The target is the DNA-binding transcriptional activator CusR, from Pseudomonadota.

Target sequence, possibly a single domain: MTRGATRITLTSKEFTLLEFFLRHQGEVLPRSLIASQVWDMNFDSDTNAIDVAVKRLRAKIDNDFEPKLIQTVRGVGYMLEVPDGR

Starting nanobody, numbered sequentially along the chain: QVQLQESGGGLVQAGGSLRLSCAASGSSFRLVFMGWYRQAPGKEREFVAGILSFGLEFYADSVKGRFTISRDNDTVYLQMNSLKPEDTAVYYCAAYPRRRSPYDPTKLYWGQGTQVTVSS

Predicted complex (target, then binder):
């Protein structure tokens, strides 16, 4: 997998999300867990914000690259996994 | 265990430049992330810049266009240009190793910090 020396600017929230994924490499993270740990939500809020934030992060670090780092686990949440060999 | 050693901090006038270095040692693991955080007195530690082992570079909005991160194996550098008094802080190097299992401890390794002081 190669992404080159691409410079990416992340908002504070986008980096917090990425850092959370990096701490939990290889773990499926439910959307509710992401909301509580990254957004400090009390869960009466619109959880679509999680999906939007993940989509924005993917657009910056994943959409134009292979193999993908961020995986969707339908009905559950998301996972980041760093491919072997690099 | 991973040990991180920062260097290059100091006192500089506003508008000046500094180059920080951080060397990692003692790791048998590939370091997936290396980066820089900073903490001013009375404030929370905040992300500054980071770089992944496969080349993506990340920057906080507050340093965009002024700071450049680079990496050579297990050494990471931060070139800080156009420094402002607001950049005054202790700068910490940080690294995440590759996790092989969900049962491995989630641990971010930290350096001891290097003081950067920007006078007006």
């Amino acid at each position: 997998m190669t992404r080159g020396a691409t410079r990416i600017t992340l908002t504070s929230k986008e980096f917090t999300l990425l850092e959370f994924f990096l701490r939990h490499q290889g773990e499926v993270l439910p959307r509710s867990l992401i909301a509580s740990q990254v957004w400090d939500m009390n869960f009466d809020s619109d959880t679509n914000a999680i999906d939007v934030a993940v989509k924005r992060l993917r657009a910056k670090i994943d959409n134009d690259f292979e193999p993908k780092l961020i995986q969707t686990v339908r009905g559950v949440g998301y996972m980041l996994e760093v491919p072997d060999g690099r | 265990q991973v040990q991180l050693q920062e260097s290059g901090g100091g006192l500089v006038q506003a508008g000046g430049s500094l180059r920080l270095s951080c060397a990692a040692s003692g790791s048998s693991f590939r370091l997936v992330f290396m980066g820089w955080y900073r903490q001013a007195p009375g404030k929370e530690r905040e992300f500054v810049a980071g770089i992944l082992s496969f080349g993506l570079e990340f920057y906080a909005d507050s340093v965009k266009g002024r700071f450049t991160i680079s990496r050579d194996n297990d050494t990471v550098y931060l070139q800080m240009n156009s420094l402002k008094p607001e950049d005054t802080a202790v700068y910490y190097c940080a690294a995440y190793p590759r996790r092989r299992s969900p049962y491995d401890p989630t641990k971010l390794y930290w350096g001891q910090g290097t003081q950067v002081t920007v006078s007006s």

All structures and outcomes here were computed, and none was measured in an experiment.

The first candidate, Gly55→Tyr + Phe58→Tyr in the binder's CDR2 loop, was predicted to bind far worse than the starting design, which remained the baseline. Gly55 had only grazed the target, while Phe58 had sat among the target's hydrophobic Ile8, Leu10, Leu18 and Ile61. No reliable pose emerged. Added bulk at 55 or a buried hydroxyl at 58 could have been responsible.

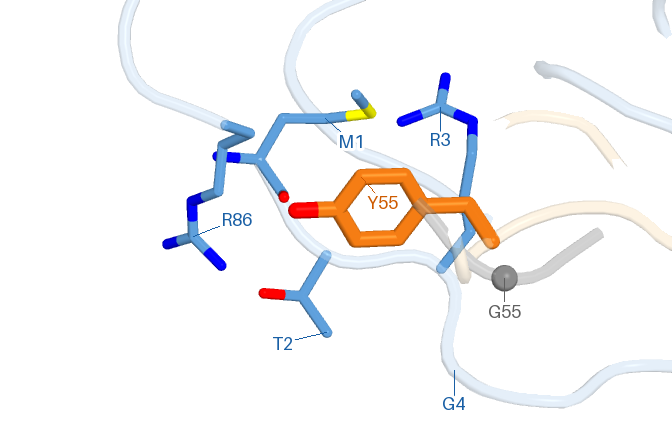
Gly55→Tyr laid onto the earlier pose near target Arg3, Gly4 and Arg86, with the old side chain gray, the new one orange and target residues blue. Throughout, dashed lines are the polar contacts of just the one model drawn; a bond that most other predictions lack is treated as absent in the text.

Ser101→Tyr, in CDR3, was predicted to bind worse. The serine had made no steady contact with the target, yet the mutant could not be placed with confidence. The contacts did not explain this.

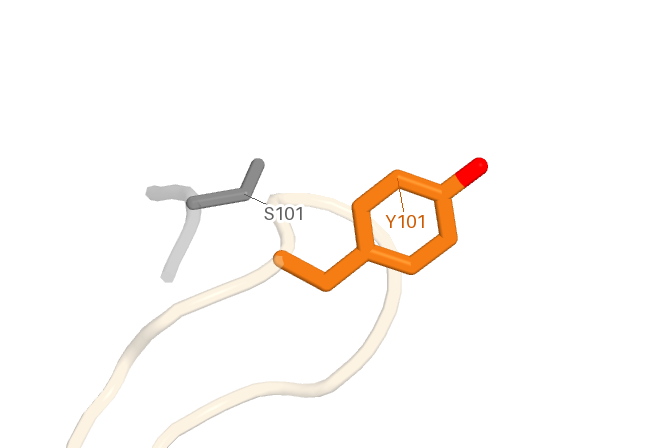
Ser101→Tyr, with no target residue close enough to draw.

With Phe58→Tyr + Tyr59→Gly, predicted binding was far worse, and the pose was uncertain. Tyr59 had lain against target Arg7 and made backbone hydrogen bonds to the strand residues Ile8 and Leu10. Flexible glycine may have loosened that pairing, although Tyr58, shared with the first candidate, was also a suspect.

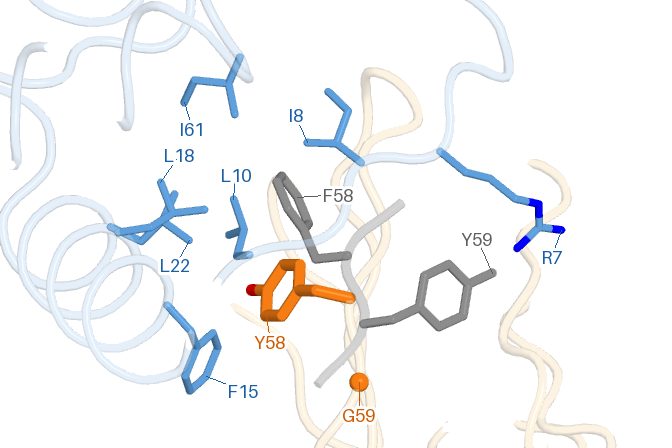
Phe58→Tyr + Tyr59→Gly beside target Arg7, Ile8, Leu10, Leu18 and Ile61.

Leu56→Ile + Leu108→Lys was predicted to bind better and became the baseline. In CDR2, Ile56 kept the contacts with target Ile8 and Ile61 and traded Arg3 and Thr6 for Phe65, a more hydrophobic setting. In CDR3, Leu108 had hardly reached target Glu19, whereas the positively charged Lys108 formed a salt bridge with it. Either mutation could have contributed.

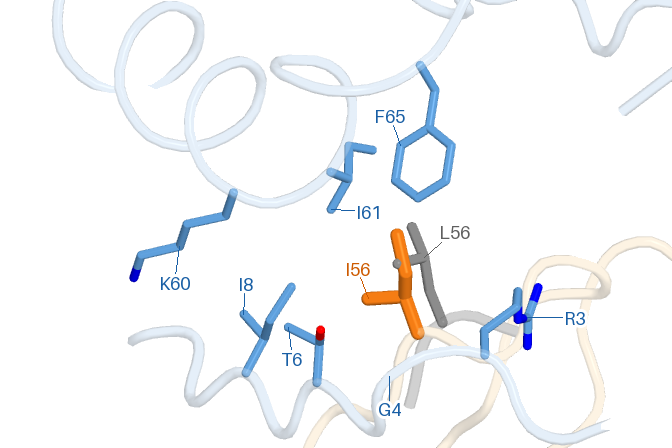
Leu56→Ile among target Ile8, Ile61 and Phe65.

Changing that lysine alone, Lys108→His, gave a candidate predicted to bind worse. The salt bridge to target Glu19 disappeared, with no steady contact replacing it. Histidine is shorter and mostly neutral, so the position appeared to benefit from a long, positive side chain.

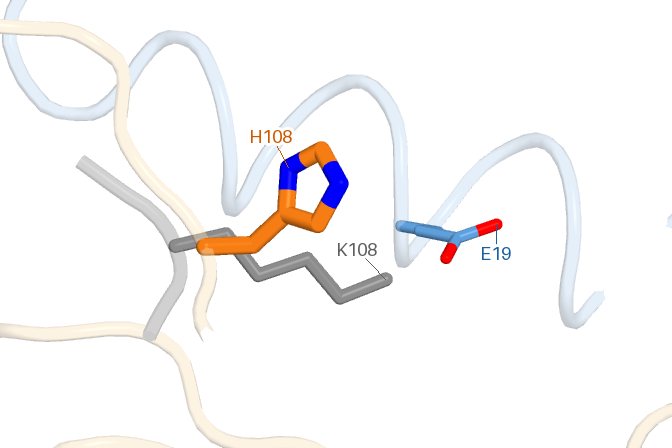
Lys108→His near target Glu19.

Gly55→Asp + Tyr96→His left predicted binding about the same and was not kept. Asp55 gained a backbone hydrogen bond to target Thr6 and a salt bridge to Arg86, so glycine was not essential there. In CDR3, His96 reproduced the tyrosine's hydrogen bond to target Glu19 and its contacts with Leu22 and Arg23, as a polar aromatic ring might.

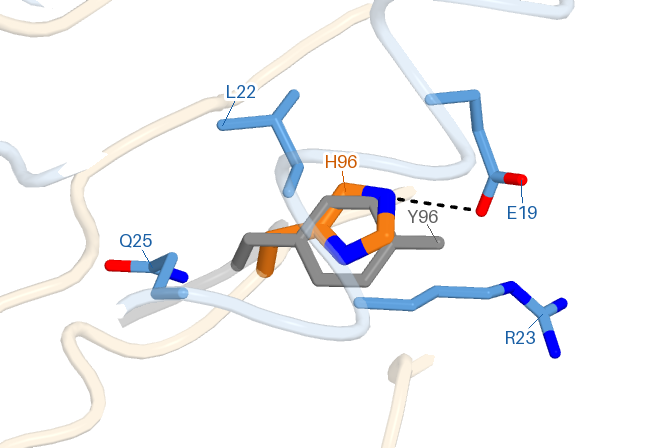
Tyr96→His beside target Glu19, Leu22 and Arg23.

The CDR3 mutation Thr106→Trp was predicted to bind worse. Both residues rested against target Arg23, but with tryptophan present, the binder's Tyr96 lost its own contact with that arginine. Other contacts came and went elsewhere. The large ring may have crowded the site.

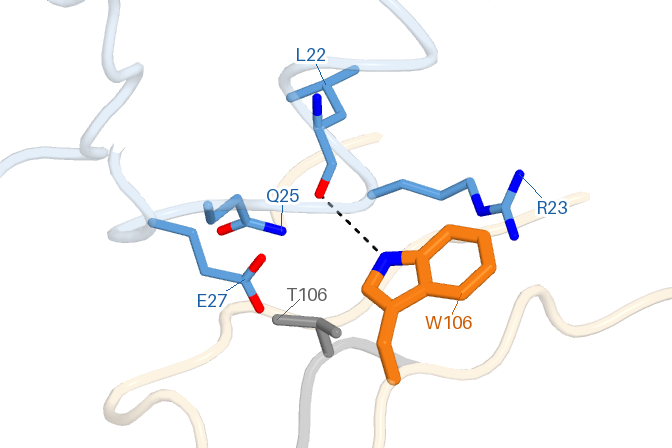
Thr106→Trp near target Leu22, Arg23 and Gln25.

Far worse binding was predicted for Tyr96→Gln + Arg99→Asn, which yielded no trustworthy pose. Arg99, in CDR3, had hydrogen-bonded to target Gln25 and formed a salt bridge with Glu27. The pair removed both that charge and the ring against target Leu22 and Arg23, so their costs could not be separated.

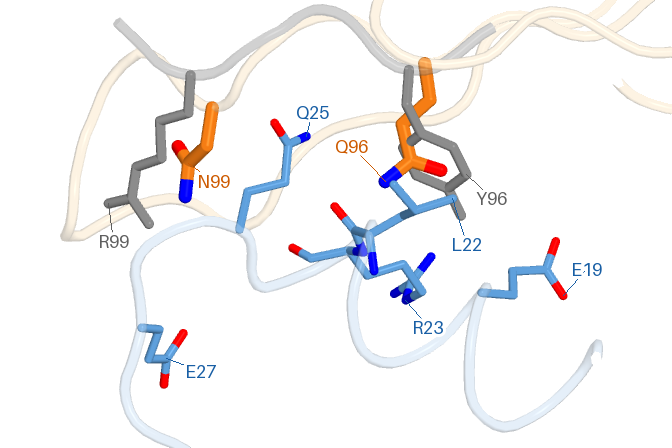
Tyr96→Gln + Arg99→Asn near target Glu19, Leu22, Arg23, Gln25 and Glu27.

Phe54→Glu, in CDR2, was predicted to bind about as well as the baseline and was set aside. Phenylalanine had contacted target Arg3, Leu69 and Arg86, while glutamate merely brushed Val82 and Pro83. The binder's Tyr59 and Arg98 gained hydrogen bonds elsewhere. The ring at 54 seemed dispensable.

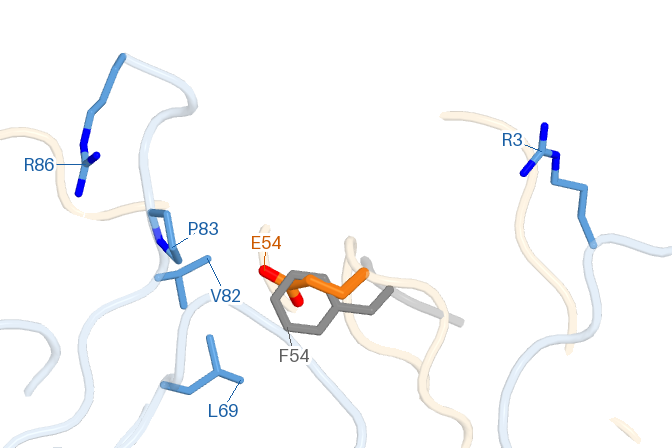
Phe54→Glu near target Arg3, Leu69, Val82, Pro83 and Arg86.

Phe58→Leu was predicted to bind far better and was carried forward. Leucine kept the contacts with target Ile8 and Leu10 but no longer reached Leu18 or Ile61. Meanwhile, the binder's Tyr59 regained a backbone hydrogen bond to target Leu10, and Phe54 gained contacts with Pro67 and Val82. A smaller hydrophobic side chain probably let the strands settle together, which would also fit the poor showing of both Tyr58 candidates. A side chain can touch less and still fit better.

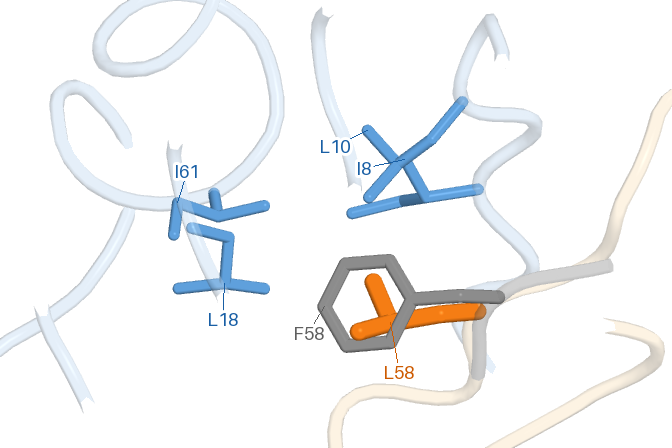
Phe58→Leu among target Ile8, Leu10, Leu18 and Ile61.

For Arg30→Lys + Phe54→Tyr, predicted binding hardly changed, and the baseline stood. In CDR1, Arg30's hydrogen bond to the backbone of target Gly85 gave way to a lysine contact with Arg86. Tyr54 kept target Pro67 and gained Arg86, but lost Arg3, Leu69 and Val82. These contacts around the target's tail appeared easy to exchange.

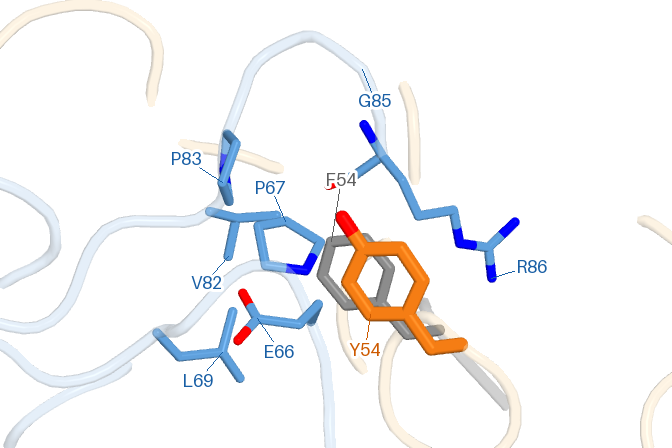
Phe54→Tyr near target Pro67, Leu69, Val82 and Arg86.

Arg99→Trp was predicted to bind worse. The arginine's hydrogen bonds to target Gln25 and salt bridge to Glu27 vanished, and tryptophan found no steady partner. A bulky, neutral ring seemed poorly suited to this polar loop.

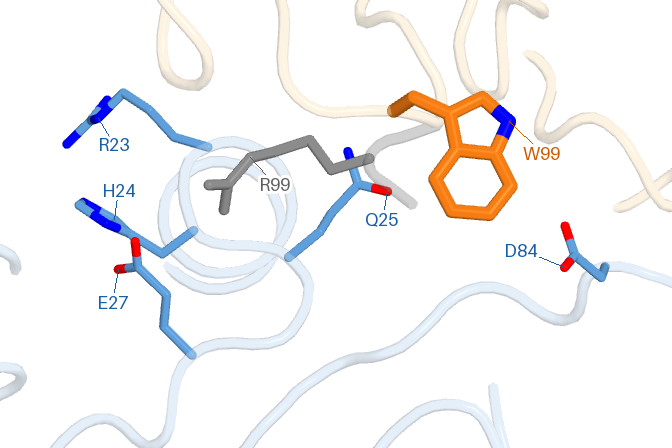
Arg99→Trp near target Gln25 and Glu27.

Ser53→Tyr + Arg99→Lys made no clear difference to predicted binding and was not adopted. Lys99 preserved the salt bridge to target Glu27 and a hydrogen bond to Gln25, suggesting that either long, positive residue could serve. In CDR2, Tyr53 met target Val82 and Arg86, which serine had scarcely approached, but the neighboring Phe54 lost its contact with Val82.

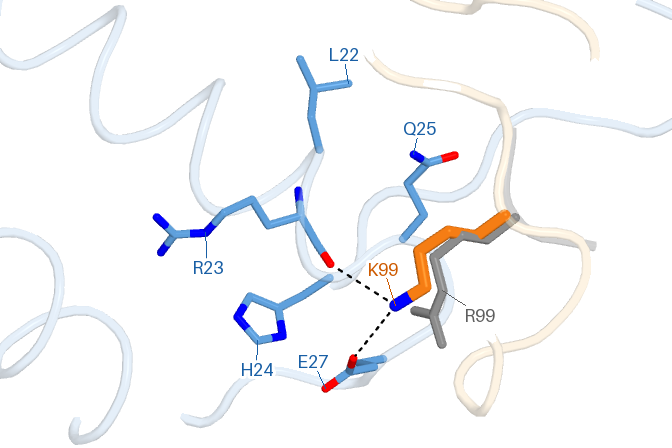
Arg99→Lys beside target Arg23, Gln25 and Glu27.

The candidate Tyr59→Leu + Tyr96→Asp was predicted to bind far worse, and its pose could not be established. Aspartate placed a negative charge where Tyr96 had hydrogen-bonded to the acidic target Glu19, making repulsion plausible. Replacing the ring against target Arg7 may also have mattered.

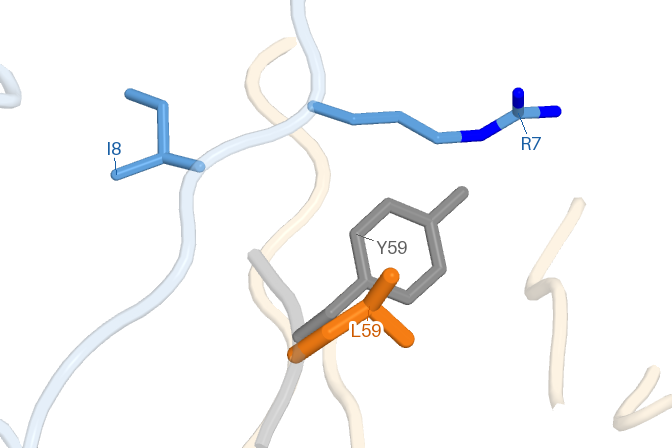
Tyr59→Leu near target Arg7 and Ile8.

Predicted binding was worse with Arg98→Lys + Lys108→Leu. In CDR3, Lys98 retained the hydrogen bond to the backbone of target Val82 and formed a salt bridge with Asp84. Leu108, however, lost the salt bridge to target Glu19, and the binder's Tyr96 lost its hydrogen bond there. Given the Lys108→His result, position 108 was the likelier cause.

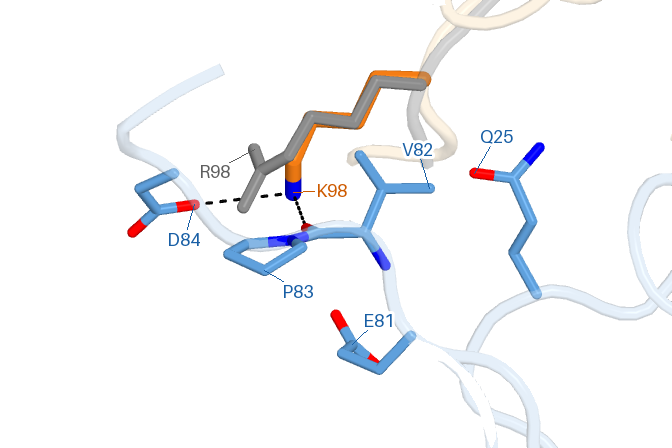
Arg98→Lys beside target Val82 and Asp84.

Phe54→Val + Thr106→Val was predicted to bind better and replaced the baseline. Val54 contacted target Leu69 and Pro83, giving up the ring's contacts with Arg3, Pro67 and Val82. Val106 lay against target Arg23, as the similarly sized threonine had. Compact, nonpolar side chains may have suited these surfaces, but neither mutation was tested alone.

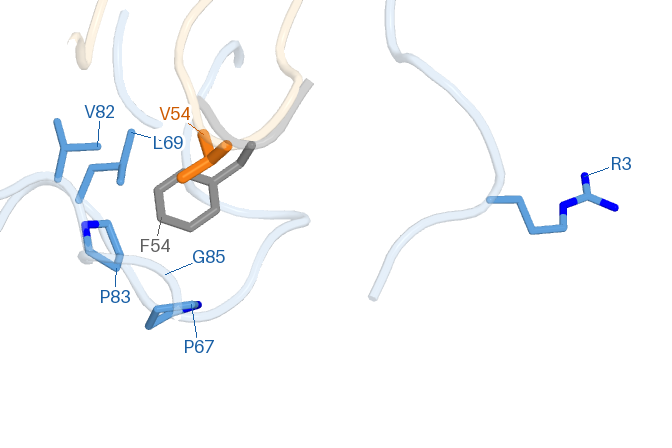
Phe54→Val near target Leu69, Val82 and Pro83.

Tyr59→Val was predicted to bind about the same, so tyrosine stayed. Valine lost the hydrogen bond to target Arg7, as did the binder's Thr68, but it touched Arg7 and Thr9 and kept the backbone bonds to Ile8 and Leu10. The strand pairing seemed to matter more than the ring.

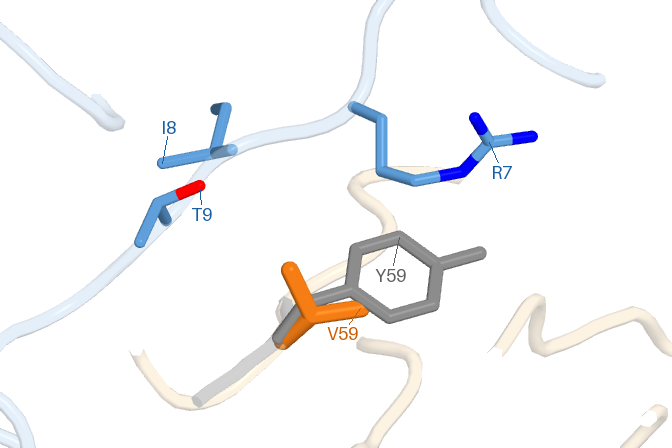
Tyr59→Val beside target Arg7, Ile8 and Thr9.

Predicted binding was essentially unchanged by Tyr59→His, which was also left behind. Histidine lay against target Arg7 without hydrogen-bonding to it, and the backbone bonds to Ile8 and Leu10 persisted, supporting the same reading.

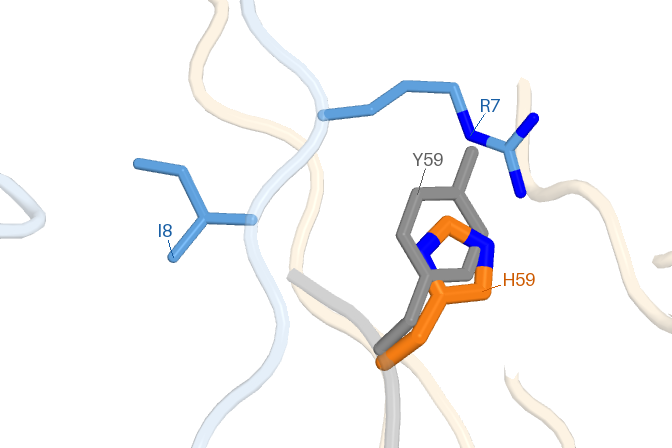
Tyr59→His beside target Arg7 and Ile8.

Tyr59→Arg + Tyr96→Lys was predicted to bind far worse, with no dependable pose. The mutations put positive charges where the tyrosines had met target Arg7 and Arg23, so either might have been repelled. Every candidate lacking a ring at 96 fared very poorly, though each carried a second mutation.

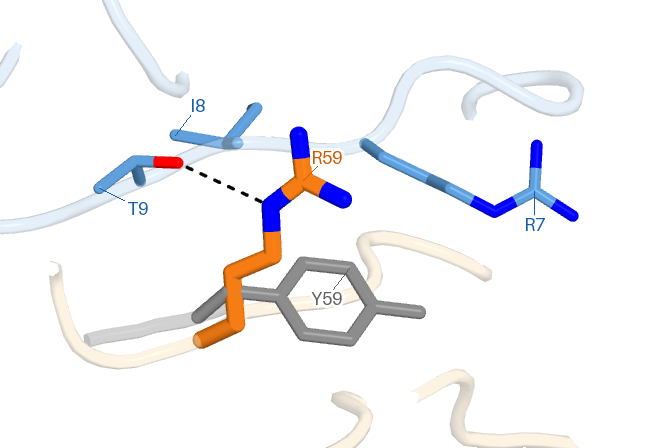
Tyr59→Arg near target Arg7, Ile8 and Thr9.

The best design overall carried Phe54→Val + Leu56→Ile + Phe58→Leu + Thr106→Val + Leu108→Lys. It was predicted to bind far better than the starting nanobody, with a confidently modelled interface.

Final sequence: QVQLQESGGGLVQAGGSLRLSCAASGSSFRLVFMGWYRQAPGKEREFVAGILSVGIELYADSVKGRFTISRDNDTVYLQMNSLKPEDTAVYYCAAYPRRRSPYDPVKKYWGQGTQVTVSS

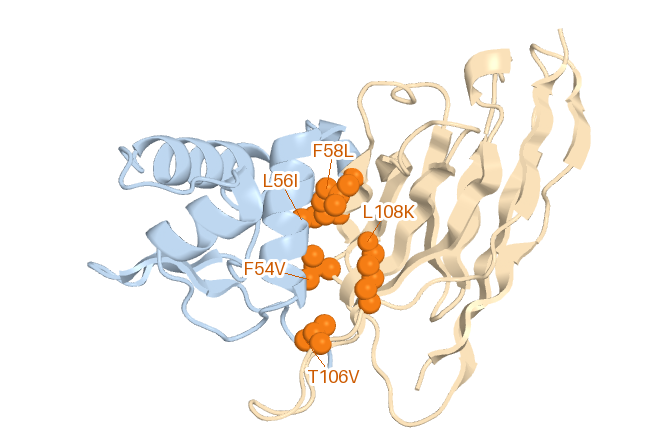
The final complex, with the target pale blue, the binder pale orange and side chains differing from the start as orange spheres.

Along the target's strand from Thr6 to Leu10, the predictions favored backbone pairing through binder residues 57 and 59, flanked by aliphatic side chains at 56 and 58. Leucine at 58 gave the clearest single gain, while 59 accepted tyrosine, valine or histidine. The binder's Phe33, Tyr37 and Phe47, never varied, covered target Phe15.

Around target Glu19, Leu22 and Arg23, the predictions favored a hydrogen-bonding ring at binder position 96 and a small residue at 106. They also favored long, positive side chains facing the target's acids: lysine at 108 for Glu19, and arginine or lysine at 99 for Glu27, with Arg98 meeting Asp84. Position 54 was tolerant, with valine in the best design.

The predictions argued against removing the charge at 99 or 108 and against bulky rings at 101 or 106. Tyrosine at 58 and loss of the ring at 96 also looked worth avoiding, although that evidence came only from paired mutations.